Substitutions in a minibinder designed against a thioesterase-like protein

The target is a fluoroacetyl-CoA-specific thioesterase-like domain-containing protein from Thermofilaceae, possibly a single domain of it: MSQGETFSRLYTVSREHIAKHVSLEGTGILSTPSMIAFMEEASRIFLDGKLPESQTTVGVHIDVYHVAPALLGSQVEIRGRVLRDTGKRVVLWLEAWCGETLIGYAVHERAVIDKKEYASRIISMIATKMGG

The starting binder has 76 residues: NNPPLTIDVERIPTKDGKILRFTFTLLGNNDEFTVEMLEILEDELKKKFPDAKSVTVKRTHDKETNLITLVIEVVQ

The predicted pose of the binder on its target:
């Protein structure tokens, strides 16, 4: 379906994205969790454009390396490539770039889900908890 | 597939009935349970509780722990 395709999405590092424990007043660096959030959102949005409206994807795995800082106010480009697409599972190669500096990379797997079926799983858990 | 770590239920009496509150705690990233997914869940819950006065779903995500909390309230 999407195997071999590439995509990109641009993010601005804002105050909510910085790592508190390594940041100085008036400066800040992109936290690892926020870089992962950029990677996952970019992946979901790209894949949503390839799926019927009844479906989306959820993340099931990410192996991530955060290898350089990106400063508060800088722009981070997420570049993605679909490595494998079985229709039910998609494996992506992801890179985060700040200008010409690679700041992170990952192998990310997402599962294709039916939105209503996913909601029904939550409802089934509710029914079980109420004793059924 | 992200099974919940905990599922709690509270039955809160009100003047005219009760509130059923379900609290789910899950491991998951901020990208999970988008606004659209929450709306679908809310609509399906209304079918399961057709006599409810209201059904609400709220989601929070803690970046540091990677925990999602879903709070579902059914007003009866």
């Amino acid at each position: 379906m999407s195997q071999g395709e590439t995509f990109s999405r641009l993010y601005t590092v804002s105050r909510e994205h910085i790592a508190k424990h390594v940041s100085l007043e008036g400066t800040g660096i992109l936290s690892t969790p926020s870089m992962i959030a950029f990677m996952e959102e970019a992946s979901r949005i790209f894949l949503d454009g390839k799926l019927p409206e009844s479906q989306t994807t959820v993340g099931v795995h990410i192996d991530v390396y955060h290898v350089a800082p990106a400063l508060l106010g800088s722009q981070v480009e997420i570049r993605g490539r679909v490595l494998r697409d079985t229709g039910k599972r998609v494996v992506l190669w992801l890179e985060a770039w700040c200008g010409e500096t690679l700041i992170g990379y990952a192998v990310h797997e997402r599962a294709v889900i039916d939105k209503k079926e996913y909601a029904s799983r939550i409802i089934s858990m509710i029914a079980t908890k109420m004793g059924g | 597939n992200n099974p919940p770590l905990t599922i709690d239920v509270e039955r809160i009496p009100t003047k005219d009935g009760k509130i059923l509150r379900f609290t789910f705690t899950l491991l998951g990233n901020n990208d999970e349970f988008t606004v659209e997914m929450l709306e679908i869940l809310e609509d399906e819950l209304k079918k399961k509780f057709p006599d409810a006065k209201s059904v609400t779903v709220k989601r929070t995500h803690d970046k540091e722990t990677n925990l999602i909390t879903l709070v579902i309230e059914v007003v009866q």

The site centres on a target helix running from Lys115 to Met130, which faces the binder's helix and first two strands. Beside it, target Glu40, Arg44 and Arg110 meet a binder loop. All structures and binding outcomes here are computed from models of the complex, and none is measured. Each candidate is made from, and compared with, the best design so far, called the reference. Substitutions are always in the binder.

The first candidate combines Glu36Lys and Glu44Lys in the binder helix. Glu36 forms a salt bridge with target Lys115 and lies near target Glu53, while Glu44 rests against target Ile123. Computationally, this binder fares far worse than the reference. The model cannot place it reliably, so its contacts are unknown. Added positive charge may be repelled by target Lys115 and Lys116, though the two substitutions cannot be judged separately.

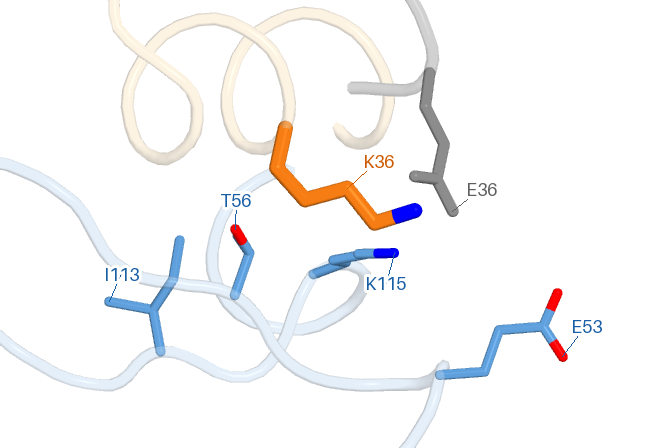
Glu36Lys, overlaid on the reference pose near target Glu53 and Lys115, with the old side chain gray, the new one orange and target residues blue. Here and below, any dashes link polar atoms that lie close in one sampled model; the text follows the consensus of the predictions, so the two can differ.

The next pairs Asp31Asn with Leu45Phe. Asp31, in the loop, forms salt bridges with target Arg44 and Arg110, and Leu45, in the helix, contacts target Ile123. The variant's predicted affinity decreases, and no dependable pose emerges. Asparagine lacks the charge that complements the arginines, and phenylalanine may crowd Ile123. Either could be responsible.

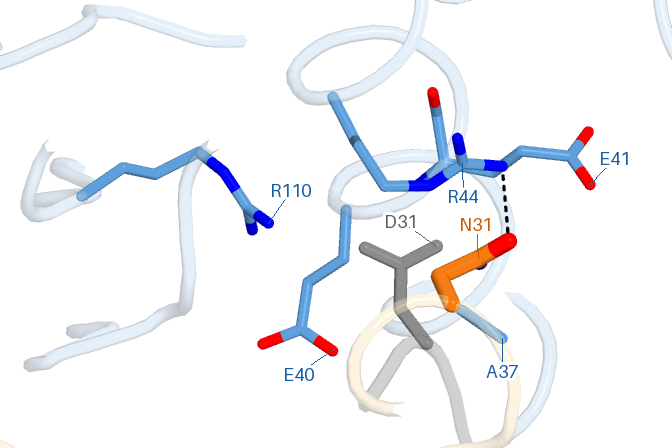
Asp31Asn with target Glu40, Glu41, Arg44 and Arg110.

Phe33Glu replaces a loop ring that lies against target Tyr118 and Ile122. Predicted affinity is essentially unaltered, and the reference stays. The glutamate gives up Ile122 but still touches Tyr118 and now hydrogen-bonds to it. Elsewhere the binder gains contacts with target Thr56, Val58 and Ala119, while its Lys63 loses a hydrogen bond to the backbone of target Glu16. The gains and losses seem to balance.

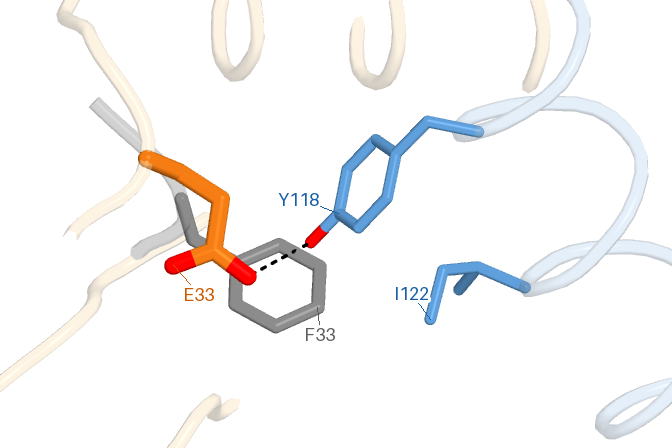
Phe33Glu with target Tyr118 and Ile122.

Asn29Asp and Leu41Ala come together. Asn29, in the loop, hydrogen-bonds to target Glu40, and Leu41, in the helix, sits against target Ala119, Ile122 and Ile123. In the model, this binder compares unfavorably with the reference, and its placement is uncertain. Aspartate would set one acid beside another, and alanine would leave a nonpolar patch uncovered, so both are plausible causes.

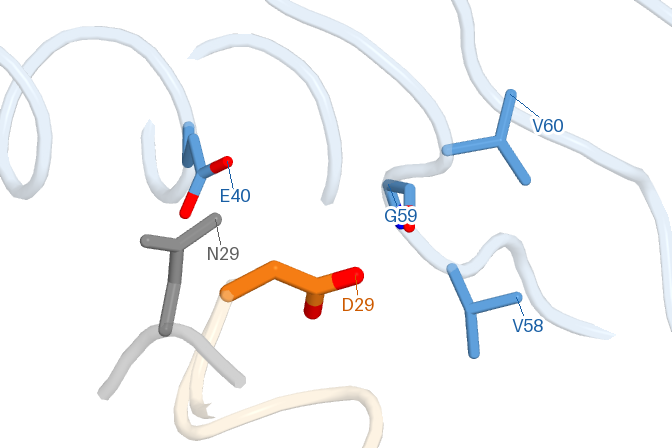
Asn29Asp, overlaid on the reference pose near target Glu40 and Val58.

Ile40Val removes a methyl group from a helix residue that touches target Lys115 and Lys116. The variant's predicted affinity increases, and it becomes the reference. Valine keeps both contacts, and binder Met37 and Glu44 now reach target Ala119. The smaller side chain may let the two helices settle closer together.

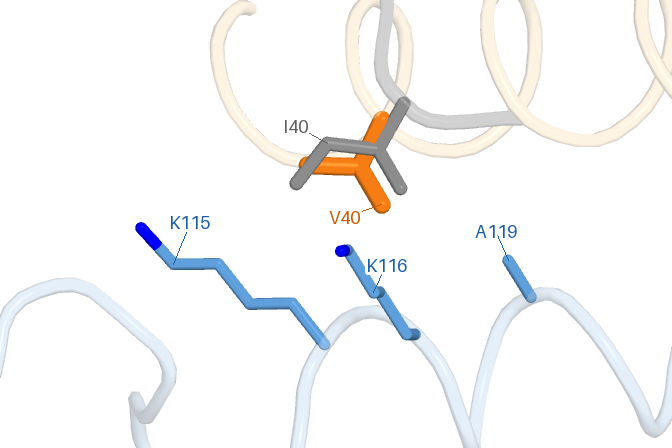
Ile40Val with target Lys115, Lys116 and Ala119.

Phe22Leu alters the second strand, where the ring meets target Ile126 and Met130. Predicted binding is compromised. Leucine touches the same residues, and binder Leu41 picks up target Ile123, but binder Val9 loses target Lys129. The broader ring probably fills the space over this end of the target helix better.

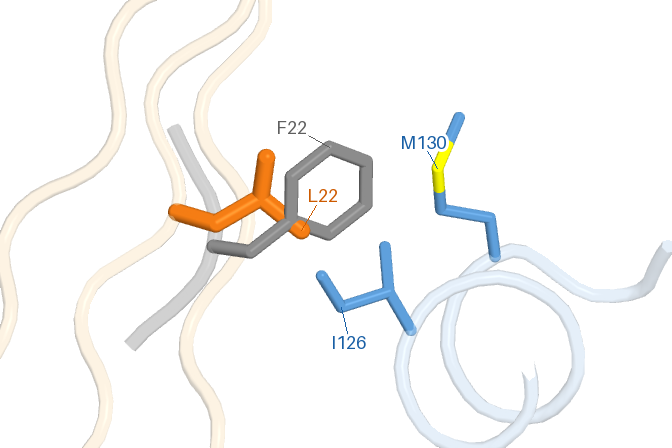
Phe22Leu with target Ile126 and Met130.

Leu41Met changes a residue that, in the current reference, contacts target Ala119 and Ile122. The computed comparison favors the reference. Methionine retains only Ala119, and binder Glu44 loses its own contact with that residue. Branched leucine appears to fit this patch better than a flexible, unbranched chain.

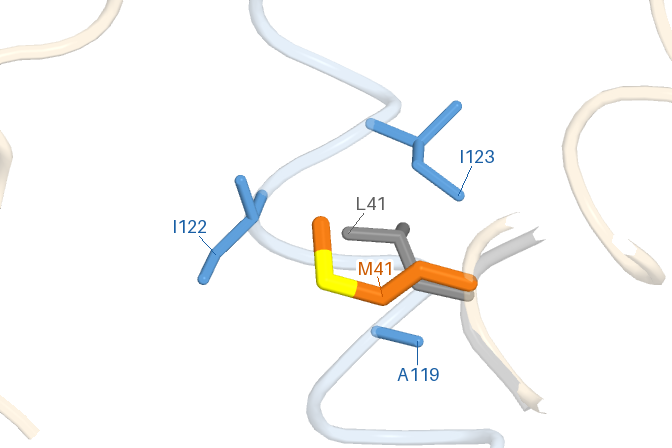
Leu41Met with target Ala119, Ile122 and Ile123.

Ile68Thr lies in the fourth strand, at a position with no persistent target contact. Predicted affinity rises sharply, and this candidate becomes the reference. Threonine also stays clear of the target, but the loop contacts shift. Binder Asp31 gains a backbone hydrogen bond with target Arg44, in place of packing against it, and comes close to the like-charged target Glu40. Binder Glu32 meets target Val58, while Asn29 and Met37 each shed some packing. The effect is presumably indirect, and the contacts do not explain its size.

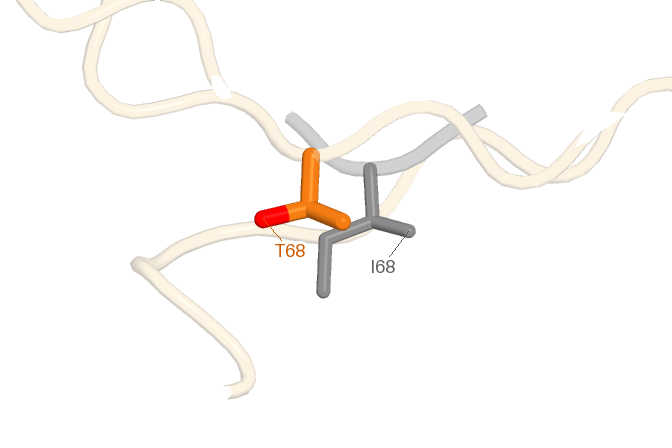
Ile68Thr, with no target residue near enough to be drawn.

Leu45Lys puts a charge on the helix position that contacts target Ile123. Predicted binding is severely compromised, and the model finds no reliable arrangement of the complex. This nonpolar surface probably has no way to compensate a partly buried charge.

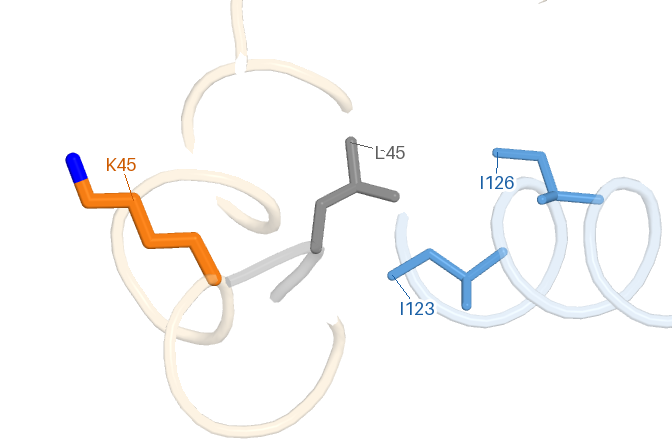
Leu45Lys, overlaid on the reference pose near target Ile123 and Ile126.

Asp31Glu lengthens the acid that pairs with target Arg44 and Arg110 and makes the backbone hydrogen bond with Arg44. Computationally, this binder falls behind the reference. The salt bridges survive, but the backbone hydrogen bond goes, as does the one between binder Asn29 and target Glu40. The glutamate itself now lies against Glu40 and Arg44. Charge alone seems insufficient, since the extra methylene apparently displaces the loop.

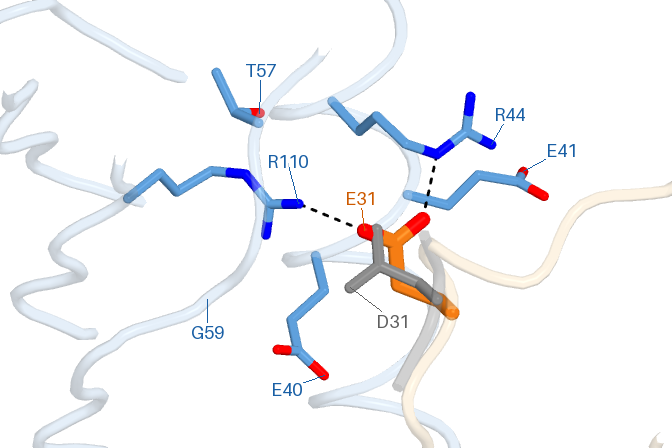
Asp31Glu with target Glu40, Arg44 and Arg110.

Glu44Thr replaces a helix residue now in contact with target Ala119. The variant's predicted affinity drops steeply. Threonine touches target Ile123 instead, and binder Phe49 loses target Met130. The lost negative charge may matter near target Lys116, although the reference shows no salt bridge there, and a β-branched residue is also less suited to a helix.

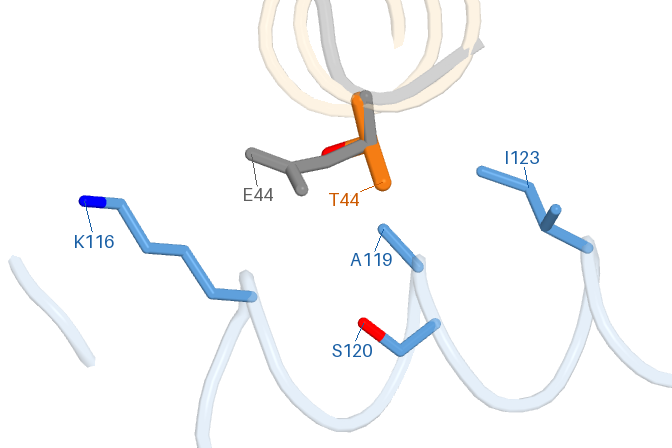
Glu44Thr with target Lys116, Ala119, Ser120 and Ile123.

Asn29Asp is next combined with Glu44Gln. In the reference, Asn29 hydrogen-bonds to target Glu40 and Glu44 touches target Ala119. Predicted binding is greatly weakened. Asp29 loses the hydrogen bond and leaves two negative charges close together. Gln44 contacts Ala119 and Ile123 and makes backbone hydrogen bonds with target Lys116 and Ser120, yet these do not rescue the candidate. Repulsion at position 29 is a likely cause, but the loss of charge at position 44 may contribute.

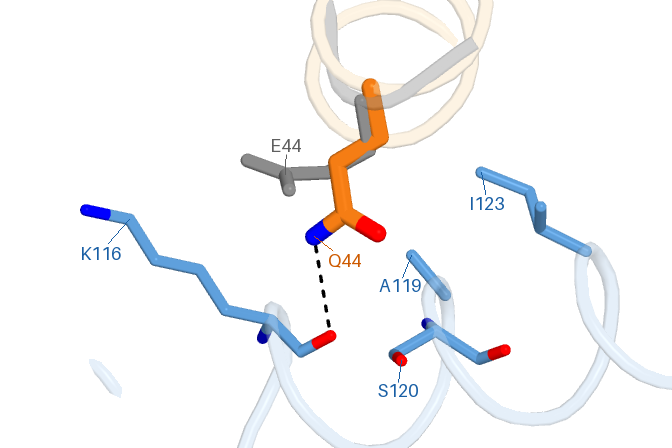
Glu44Gln with target Lys116, Ala119, Ser120 and Ile123.

Glu32Asp shortens a loop residue that lies against target Val58 and Tyr118 and hydrogen-bonds to the tyrosine. In the model, this binder compares very poorly with the reference. Aspartate keeps Val58 and the hydrogen bond but no longer packs against Tyr118. Binder Asn29 and Asp31 also lose their hydrogen bonds with target Glu40 and Arg44, respectively. Reaching the tyrosine with a shorter chain may pull the loop out of position.

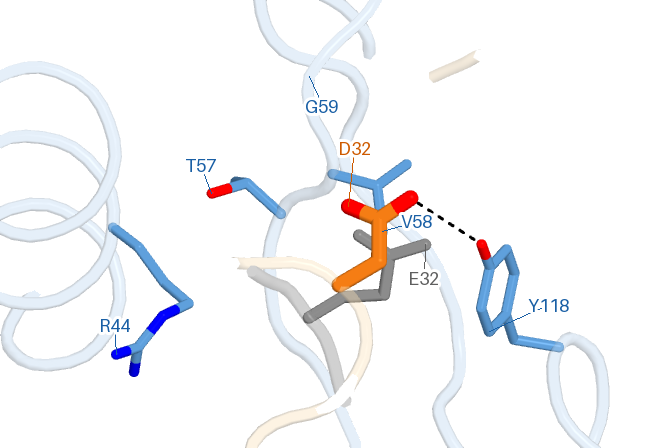
Glu32Asp with target Arg44, Val58 and Tyr118.

Phe24Ile and Glu36Pro are introduced together. Phe24, in the second strand, covers target Ile122, Met125 and Ile126, while Glu36 pairs with target Lys115 and sits near target Glu53. Predicted affinity increases, and both substitutions enter the reference. Ile24 touches only Ile126, Pro36 just grazes Lys115, and binder Met37 regains target Ala119. These mostly reduced contacts do not account for the gain, although the salt bridge is evidently dispensable. Proline may steady the start of the helix and removes an acid from beside Glu53, but neither substitution can be credited alone.

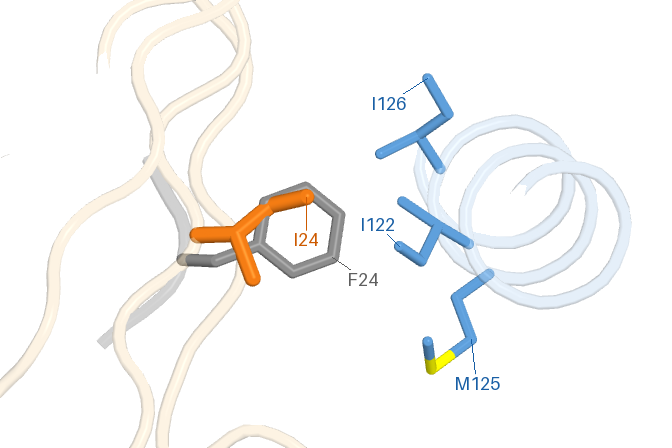
Phe24Ile with target Ile122, Met125 and Ile126.

Val40Ile is paired with Val75Asp. Val40 touches target Lys115 and Lys116, whereas Val75, in the fourth strand, makes no lasting target contact. Predicted binding is compromised. Ile40 meets the same lysines, and Asp75 stays off the target. Binder Thr34 loses target Arg44, while Asp31 gains a hydrogen bond to the backbone of target Glu41. The result agrees with the earlier preference for valine at position 40, though aspartate could also unsettle the strand.

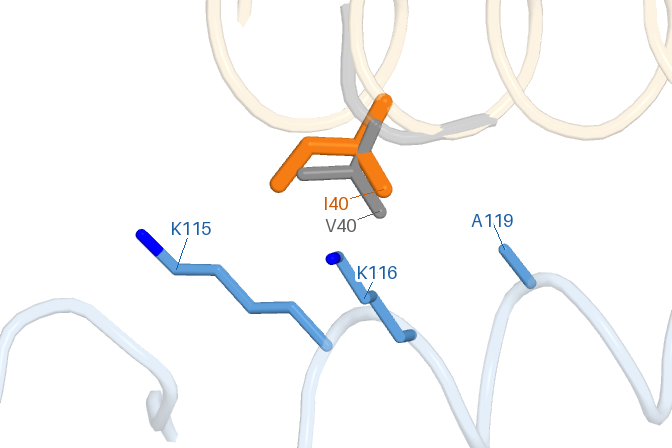
Val40Ile with target Lys115, Lys116 and Ala119.

Glu32Trp and Lys48Trp replace the loop residue that meets target Val58 and Tyr118 and a helix residue that touches target Ile123. Computationally, this binder does far worse than the reference and has no trustworthy pose. Either large ring might be too bulky for its position, and Trp32 would also remove the acid that hydrogen-bonds to Tyr118.

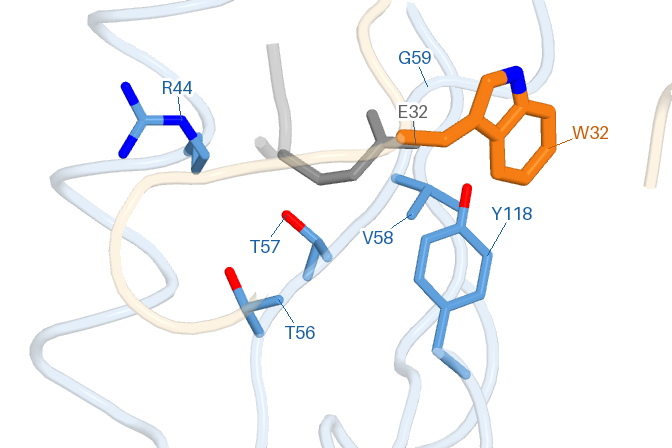
Glu32Trp, overlaid on the reference pose near target Arg44, Val58 and Tyr118.

The best design overall carries Phe24Ile, Glu36Pro, Ile40Val and Ile68Thr. It is predicted to bind far better than the starting binder, and its interface is modelled with confidence.

Its sequence is: NNPPLTIDVERIPTKDGKILRFTITLLGNNDEFTVPMLEVLEDELKKKFPDAKSVTVKRTHDKETNLTTLVIEVVQ

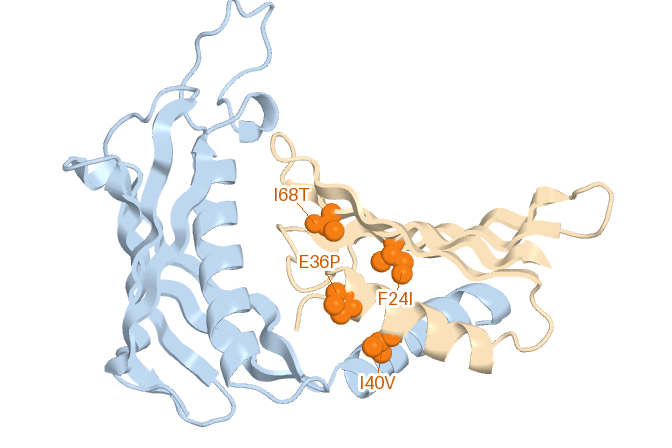
The final complex, with the target pale blue, the binder pale orange and side chains that differ from the start shown as orange spheres.

The predictions favor a binder that covers the target helix with well-fitted nonpolar side chains. That means a ring at binder position 22 over Ile126 and Met130, leucine at 41 against Ala119, Ile122 and Ile123, leucine at 45 against Ile123, and a compact valine at 40 beside Lys115 and Lys116. Glutamate is the preferred residue among those tried at 44. Isoleucine at 24 and proline at 36 are favored as a pair, and threonine at 68 helps from outside the interface.

In the binder loop, the models favor exact length as well as charge: neutral Asn29 for target Glu40, short Asp31 for Arg44 and Arg110, and longer Glu32 for Val58 and Tyr118. Position 33 is more tolerant, accepting phenylalanine or glutamate. The predictions argue against a charge at 45 and against exchanging aspartate and glutamate at 31 or 32. On the weaker evidence of paired substitutions, they also discourage an acid at 29, lysines at 36 and 44, and tryptophans at 32 and 48.